The target is nucleoside-triphosphatase PERMA_0014.

Target sequence: MKILITGRPGIGKTTVIKKVIQKISDNVCGFYTEDYRDSKGKRKGFRIFTTEGKTEILADKELVSKYRVGSYGVNLEGFERSVIPLLERCLEDKNRIIVIDEIGKMELFSGKFVDIVKDIFEDENRTVIATIPLKDVHPVLRWIKDLPDSVVINISLKNRDLIPDRIVEMVQRSSSQRFDKS

Starting minibinder sequence: MSELEQQILKYIKEYLEALANGDYDKAEEMKEKIFDLIKEVNNDPDIDEYELQDYFEDYLELYRKQ

In silico complex, binder last:
């Protein structure tokens, strides 16, 4: 089952995925992103946090890069070094639930990331929990949404407090069905 | 302050009132209108969503100072 969490920027997609990770805890493999702020409280950039305890700058307003989203320069090489080997290890361990926050504009500059995302989503027996932007900013986003085992959940102010428990229930139900035939 | 920016602050007020009343459909509608005005103020219909969120937070802060 592929669970795709979408919603507007600032709606709380990262908060939702972190709550889900906390509730299912033991076999989660992947990364999430958090913004960081300057001394005036203005958003300065984004960091990656991996389930292996590593951190890396994803993007920063003062970073000089040919890869840019708005005023943010993307640390593409650091992103790839931190994330590609991690996701390869996640995929090799068949018991892991793979979490990706976010399959978004910044990350999708990486052709290597596009390739590993395709490999992860083609694994029919893999549970994946990912966040995606509202807009299809890359062809891979439409492709993953159109997979027969994909479920898109749009979070809003109205539902976001209920979604973490709903996702956990979906994951538990899917796991129970897979082992009924053993 | 421009007429467009004054309109943004008016919509910020409506957004915050909707949140306080639990009218989340209205709050989201108001945020969309605010984003559209931000694009107009900046003369840039293609502003990235991260940057729109940054401008929105700036206008929230400006509203709170008044």
């Amino acid at each position: 089952m592929k669970i795709l969490i979408t919603g507007r920027p600032g709606i709380g997609k990262t908060t939702v995925i972190k709550k889900v990770i906390q509730k299912i805890s033991d076999n989660v493999c992947g990364f999430y992103t958090e913004d960081y702020r300057d001394s005036k409280g203005k958003r300065k950039g984004f960091r990656i946090f991996t389930t292996e305890g590593k951190t890396e700058i994803l993007a920063d307003k003062e970073l000089v890069s040919k890869y840019r989203v708005g005023s943010y320069g993307v640390n593409l090489e650091g992103f790839e070094r931190s994330v590609i080997p991690l996701l390869e290890r996640c995929l090799e361990d068949k018991n892991r639930i793979i979490v990706i926050d976010e399959i978004g504009k910044m990350e999708l500059f990486s052709g290597k990331f596009v390739d590993i995302v395709k490999d992860i989503f083609e694994d029919e027996n893999r549970t994946v929990i990912a966040t995606i932007p509202l807009k299809d900013v890359h062809p891979v986003l439409r492709w993953i949404k159109d997979l027969p085992d994909s479920v898109v959940i749009n979070i809003s102010l109205k539902n976001r407090d209920l979604i973490p428990d709903r996702i956990v229930e979906m994951v538990q139900r899917s796991s129970s069905q897979r082992f009924d035939k053993s | 302050m421009s007429e467009l920016e004054q309109q943004i602050l008016k919509y910020i007020k409506e957004y915050l009132e909707a949140l306080a009343n639990g009218d989340y459909d209205k709050a989201e509608e108001m945020k969309e209108k605010i984003f559209d005005l931000i694009k107009e103020v900046n003369n840039d219909p293609d502003i990235d969503e991260y940057e729109l969120q940054d401008y929105f937070e700036d206008y929230l802060e400006l509203y709170r100072k008044q």

All structures and changes in binding described here are computed predictions, not measurements.

## Variant 1: D54→A

Q: D54, in binder helix 3, forms salt bridges with target R43 and K61 and a hydrogen bond with target Y72. What does D54→A do?

A: The variant ranks far lower than the starting design, which remains the parent. No reliable binding pose emerges. Alanine has no carboxylate to make these bonds, so D54 is probably an anchor of the interface.

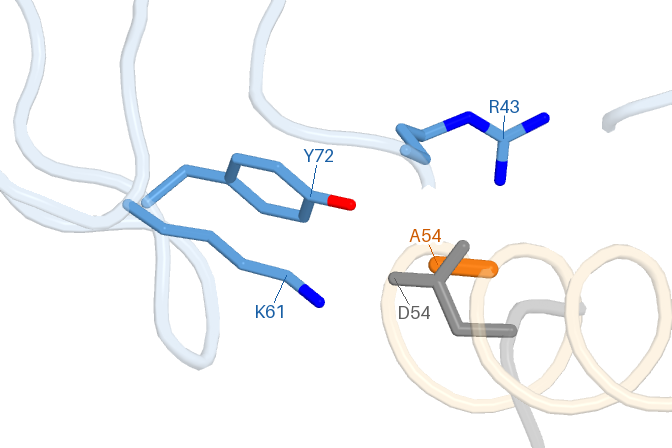
D54→A, with the old side chain in gray, the new one in orange, and target R43, K61 and Y72 in blue. Each close-up shows one of several predicted models, with close polar atoms joined by dashes; the discussion ignores those that don't recur across predictions.

## Variant 2: F35→Y

Q: F35, in binder helix 2, only grazes target R8. How does F35→Y compare?

A: It ranks about level with the parent and is not kept. Y35 rests against target R8, while binder Y50 gains contact with target P9 and binder Q53 hydrogen-bonds to target R43. These added contacts bring no clear predicted benefit.

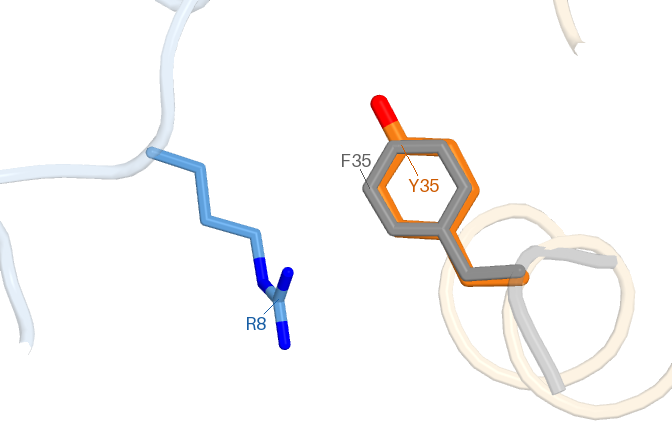
F35→Y beside target R8.

## Variant 3: D48→Q

Q: D48, in the binder loop before helix 3, lies against target V69 and forms a salt bridge with target K105. What follows from D48→Q?

A: This is a far poorer predicted binder, so the parent stays. The variant cannot be placed on the target with confidence. Glutamine is neutral and longer than aspartate, which suggests that the site depends on the charge, the compact shape or both.

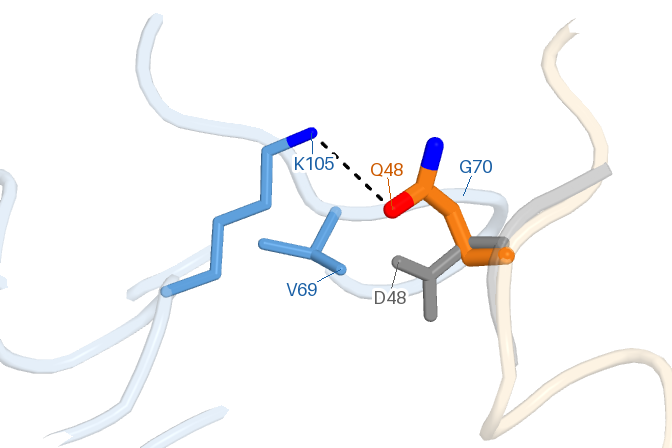
D48→Q with target V69, G70 and K105.

## Variant 4: E51→Y

Q: E51, in binder helix 3, sits against G70 in a target loop. How does E51→Y fare?

A: It ranks lower and is set aside. Y51 touches target G70 and S71 and hydrogen-bonds to the S71 backbone. However, binder D48 loses contact with target V69, and binder Y50 loses its hydrogen bond to target E102. Making room for the ring may unsettle these neighbors.

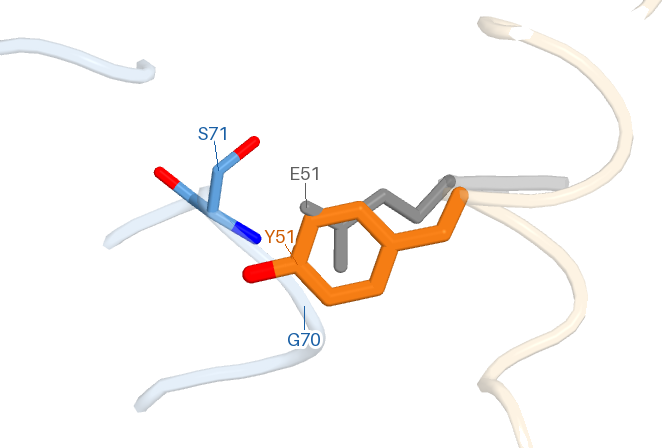
E51→Y next to target G70 and S71.

## Variant 5: K31→Q

Q: K31, in binder helix 2, makes only faint contact with target P9. What is the effect of K31→Q?

A: The variant ranks higher and becomes the parent. Q31 has the same faint contact with P9, so the contacts do not explain the gain. One possibility is that removing a positive charge helps near target R8.

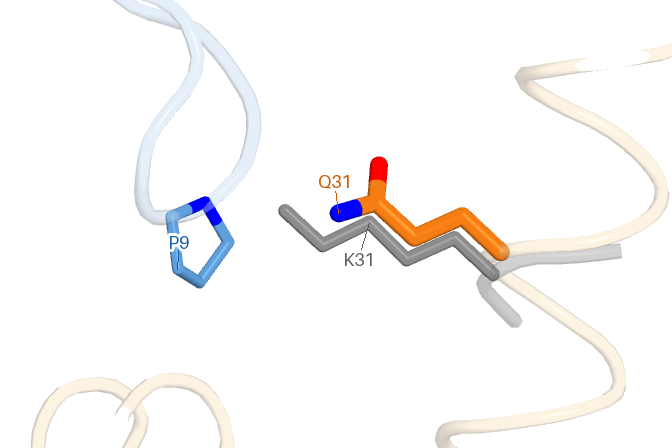
K31→Q near target P9.

## Variant 6: Q31→N

Q: Binder Q31 just brushes target P9. What happens when Q31→N shortens it by one carbon?

A: The ranking is essentially unchanged, and the parent keeps Q31. N31 lies against target R8, binder E28 gains a salt bridge to that arginine, and binder F35 settles against target P9. The similar showing of both amides fits the idea that losing the lysine matters more than exact length.

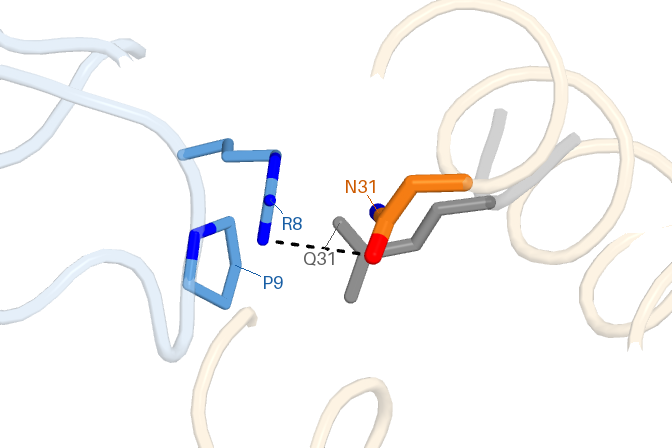
Q31→N with target R8 and P9.

## Variant 7: E49→K + E57→D

Q: In binder helix 3, E49 rests on target P9, close to the like charge of target E102, and E57 forms a salt bridge with target R37. What does E49→K + E57→D do?

A: The pair ranks far lower, and neither mutation is kept. There is no dependable pose to inspect. Lysine might suit E102 yet be repelled by target K135, and the shorter aspartate might fail to reach R37, but the two effects cannot be separated.

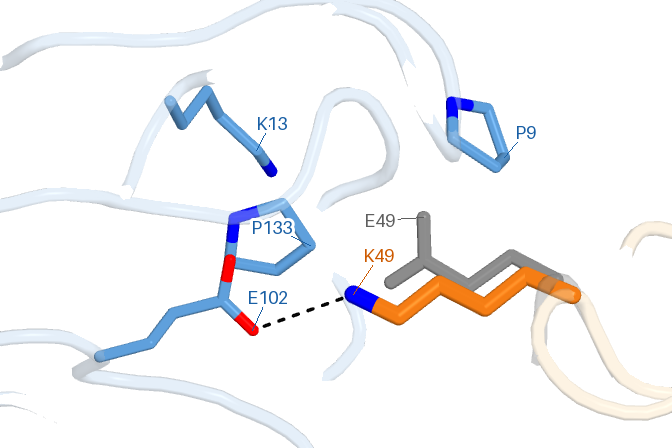
E49→K among target P9, K13, E102 and P133.

## Variant 8: Q53→V

Q: Q53, in binder helix 3, lies against target P9 and G10. How does Q53→V compare?

A: It is a better predicted binder and takes over as the parent. V53 keeps the contact with P9. A compact nonpolar side chain probably suits the proline ring better than a flexible amide, which is costly to shield from water.

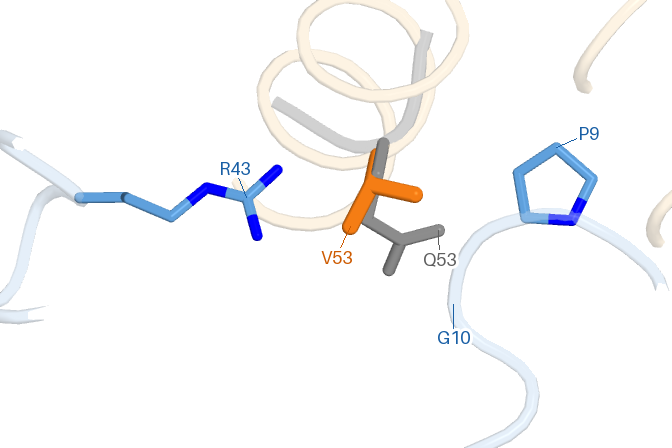
Q53→V with target P9, G10 and R43.

## Variant 9: E32→D + E49→D

Q: Binder E32, in helix 2, lies along target R8 and forms a salt bridge with it, while binder E49 touches target P9 near E102. What comes of shortening both with E32→D + E49→D?

A: This variant ranks higher, and both mutations pass into the parent. D32 keeps the salt bridge to R8. D49 still touches P9, no longer sits close to the charge of E102, and gains a salt bridge with target K135. Better charge pairing is a plausible reason, although neither mutation is tested alone.

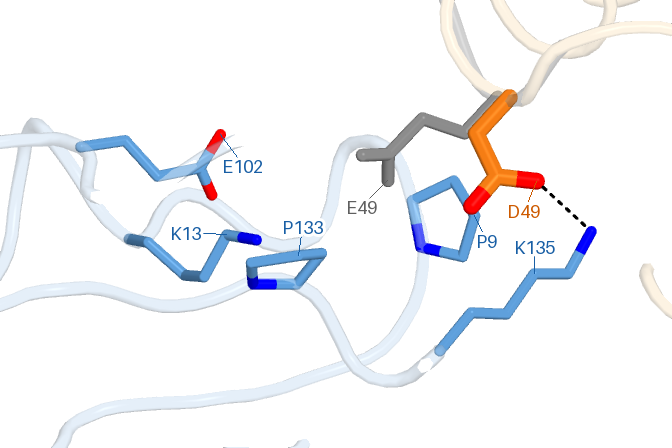
E49→D among target P9, K13, E102, P133 and K135.

## Variant 10: E28→Q

Q: E28, in binder helix 2, touches target R8 and L157, hydrogen-bonding to the L157 backbone and, through its own backbone, to R8. What does E28→Q change?

A: Predicted binding is poorer, so E28 stays. Q28 still touches R8 but loses the hydrogen bonds and the L157 contact. The side chains are similar in size, so the carboxylate likely matters, as a hydrogen-bond acceptor or as a negative charge near R8.

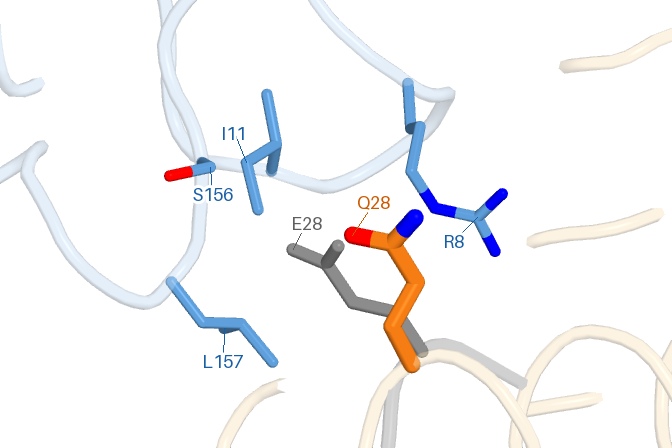
E28→Q with target R8, I11, S156 and L157.

## Variant 11: Y24→D + F35→Y

Q: In binder helix 2, Y24 lies across target L157 and K158, and F35 skims target R8 and P9. How does Y24→D + F35→Y fare?

A: It ranks far below the parent and is dropped. D24 still touches L157 and K158, and Y35 hydrogen-bonds to the P9 backbone. Since F35→Y alone makes little difference in an earlier parent, suspicion falls on Y24→D, which replaces a broad ring with a small charged group beside a leucine.

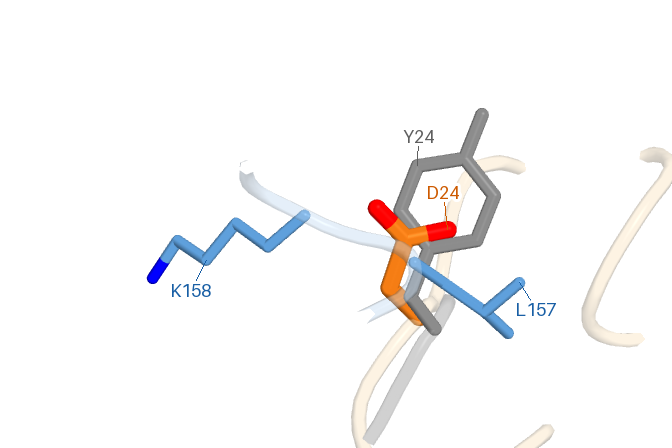
Y24→D beside target L157 and K158.

## Variant 12: Y24→D + A27→I

Q: Binder Y24 rests on target L157 and K158, and binder A27, a turn along helix 2, scarcely reaches L157. What is the result of Y24→D + A27→I?

A: The result is a far poorer predicted binder, and the parent stands. D24 and I27 both touch L157, but D24 misses K158. Binder E28 also loses contact with L157, and binder K39 comes near the like charge of target K135. Both variants carrying Y24→D fall sharply, which points to the lost tyrosine without isolating it.

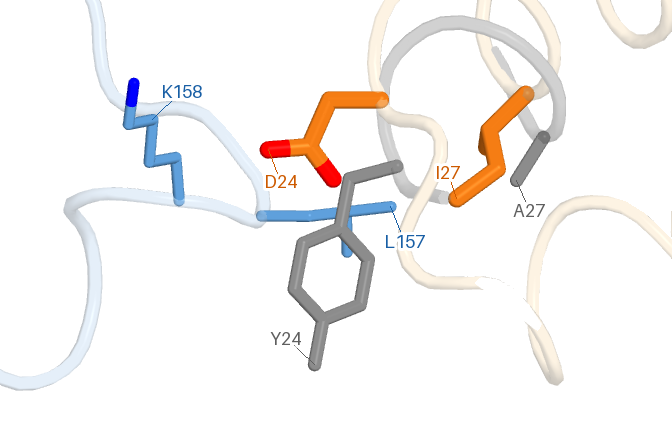
Y24→D + A27→I with target L157 and K158.

## Variant 13: D49→F

Q: Binder D49 touches target P9 and forms a salt bridge with target K135. What does D49→F do?

A: The variant ranks far lower, leaving D49 in place. F49 touches P9 but cannot pair with K135. Other contacts shift: binder E57 gains a salt bridge to target R43, for example, while binder Q31 and Y50 lose hydrogen bonds to target R8 and R43, respectively. Both lost charge and added bulk may contribute.

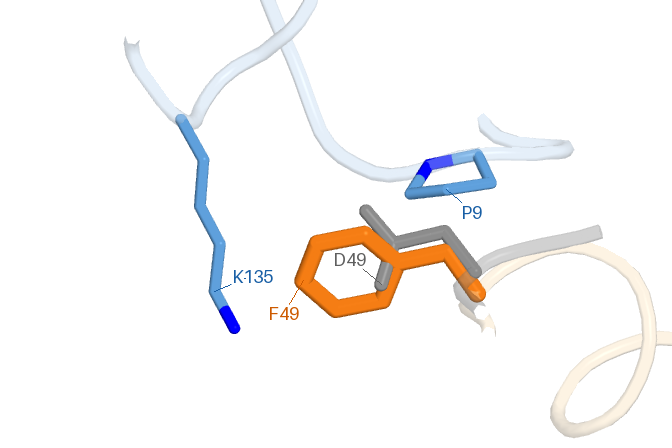
D49→F near target P9 and K135.

## Variant 14: E57→L

Q: E57, in binder helix 3, pairs with the positive charge of target R37. How does E57→L compare?

A: It is a poorer predicted binder and is not carried forward. L57 makes only glancing contact with target R37 and R43. Binder Y50 loses its hydrogen bond to target E102, and binder E61 its salt bridge to target K42. A nonpolar side chain seems ill suited to this basic patch.

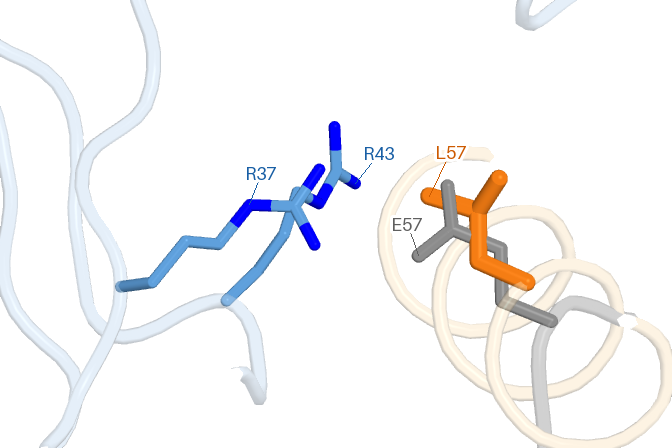
E57→L beside target R37 and R43.

## Variant 15: D49→Y

Q: Binder D49 sits on target P9 and pairs with target K135. What happens with D49→Y, whose ring carries a hydroxyl?

A: It ranks far below the parent, which is retained. Y49 touches P9, but the salt bridge is gone. Taken together, the variants at this position suggest a preference for a short, negatively charged side chain.

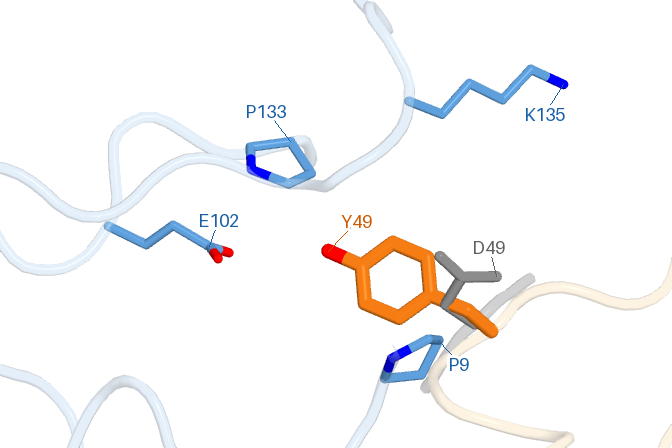
D49→Y among target P9, E102, P133 and K135.

## What the predictions favor

The best design is variant 9, which carries K31→Q + E32→D + E49→D + Q53→V. It ranks far higher than the starting design, and its interface is predicted with confidence.

Final sequence: MSELEQQILKYIKEYLEALANGDYDKAEEMQDKIFDLIKEVNNDPDIDDYELVDYFEDYLELYRKQ

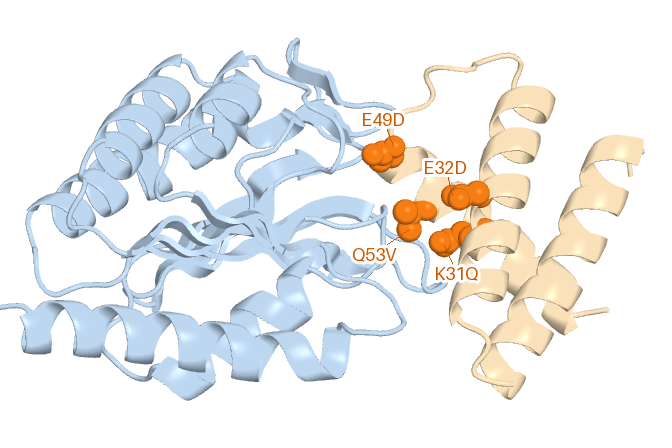
The final complex, with the target in pale blue, the binder in pale orange and side chains that differ from the start as orange spheres.

The predictions favor an acidic binder face matched to the target's lysines and arginines. Binder D48, D49 and D54 appear central, pairing with target K105, with K135, and with R43 and K61, respectively. Binder E57 adds a useful salt bridge to target R37. Among these acids, the small nonpolar V53 suits target P9 and G10. Binder Y50 nestles against target F46, V69, Y72 and M106, and binder D58 and E61 pair with target K42, though no variant tests these three positions.

On binder helix 2, the predictions favor glutamate at 28 and a neutral amide over lysine at 31, with an acid retained at 32, all around target R8. Tyrosine at 24 is probably valuable for covering target L157 and K158.

They argue against neutralizing the binder's acids at 28, 48, 49, 54 or 57, placing aromatic rings at 49 or 51, and combining lysine at 49 with aspartate at 57. Extra contacts alone do not ensure better predicted binding, especially when existing bonds are lost in exchange.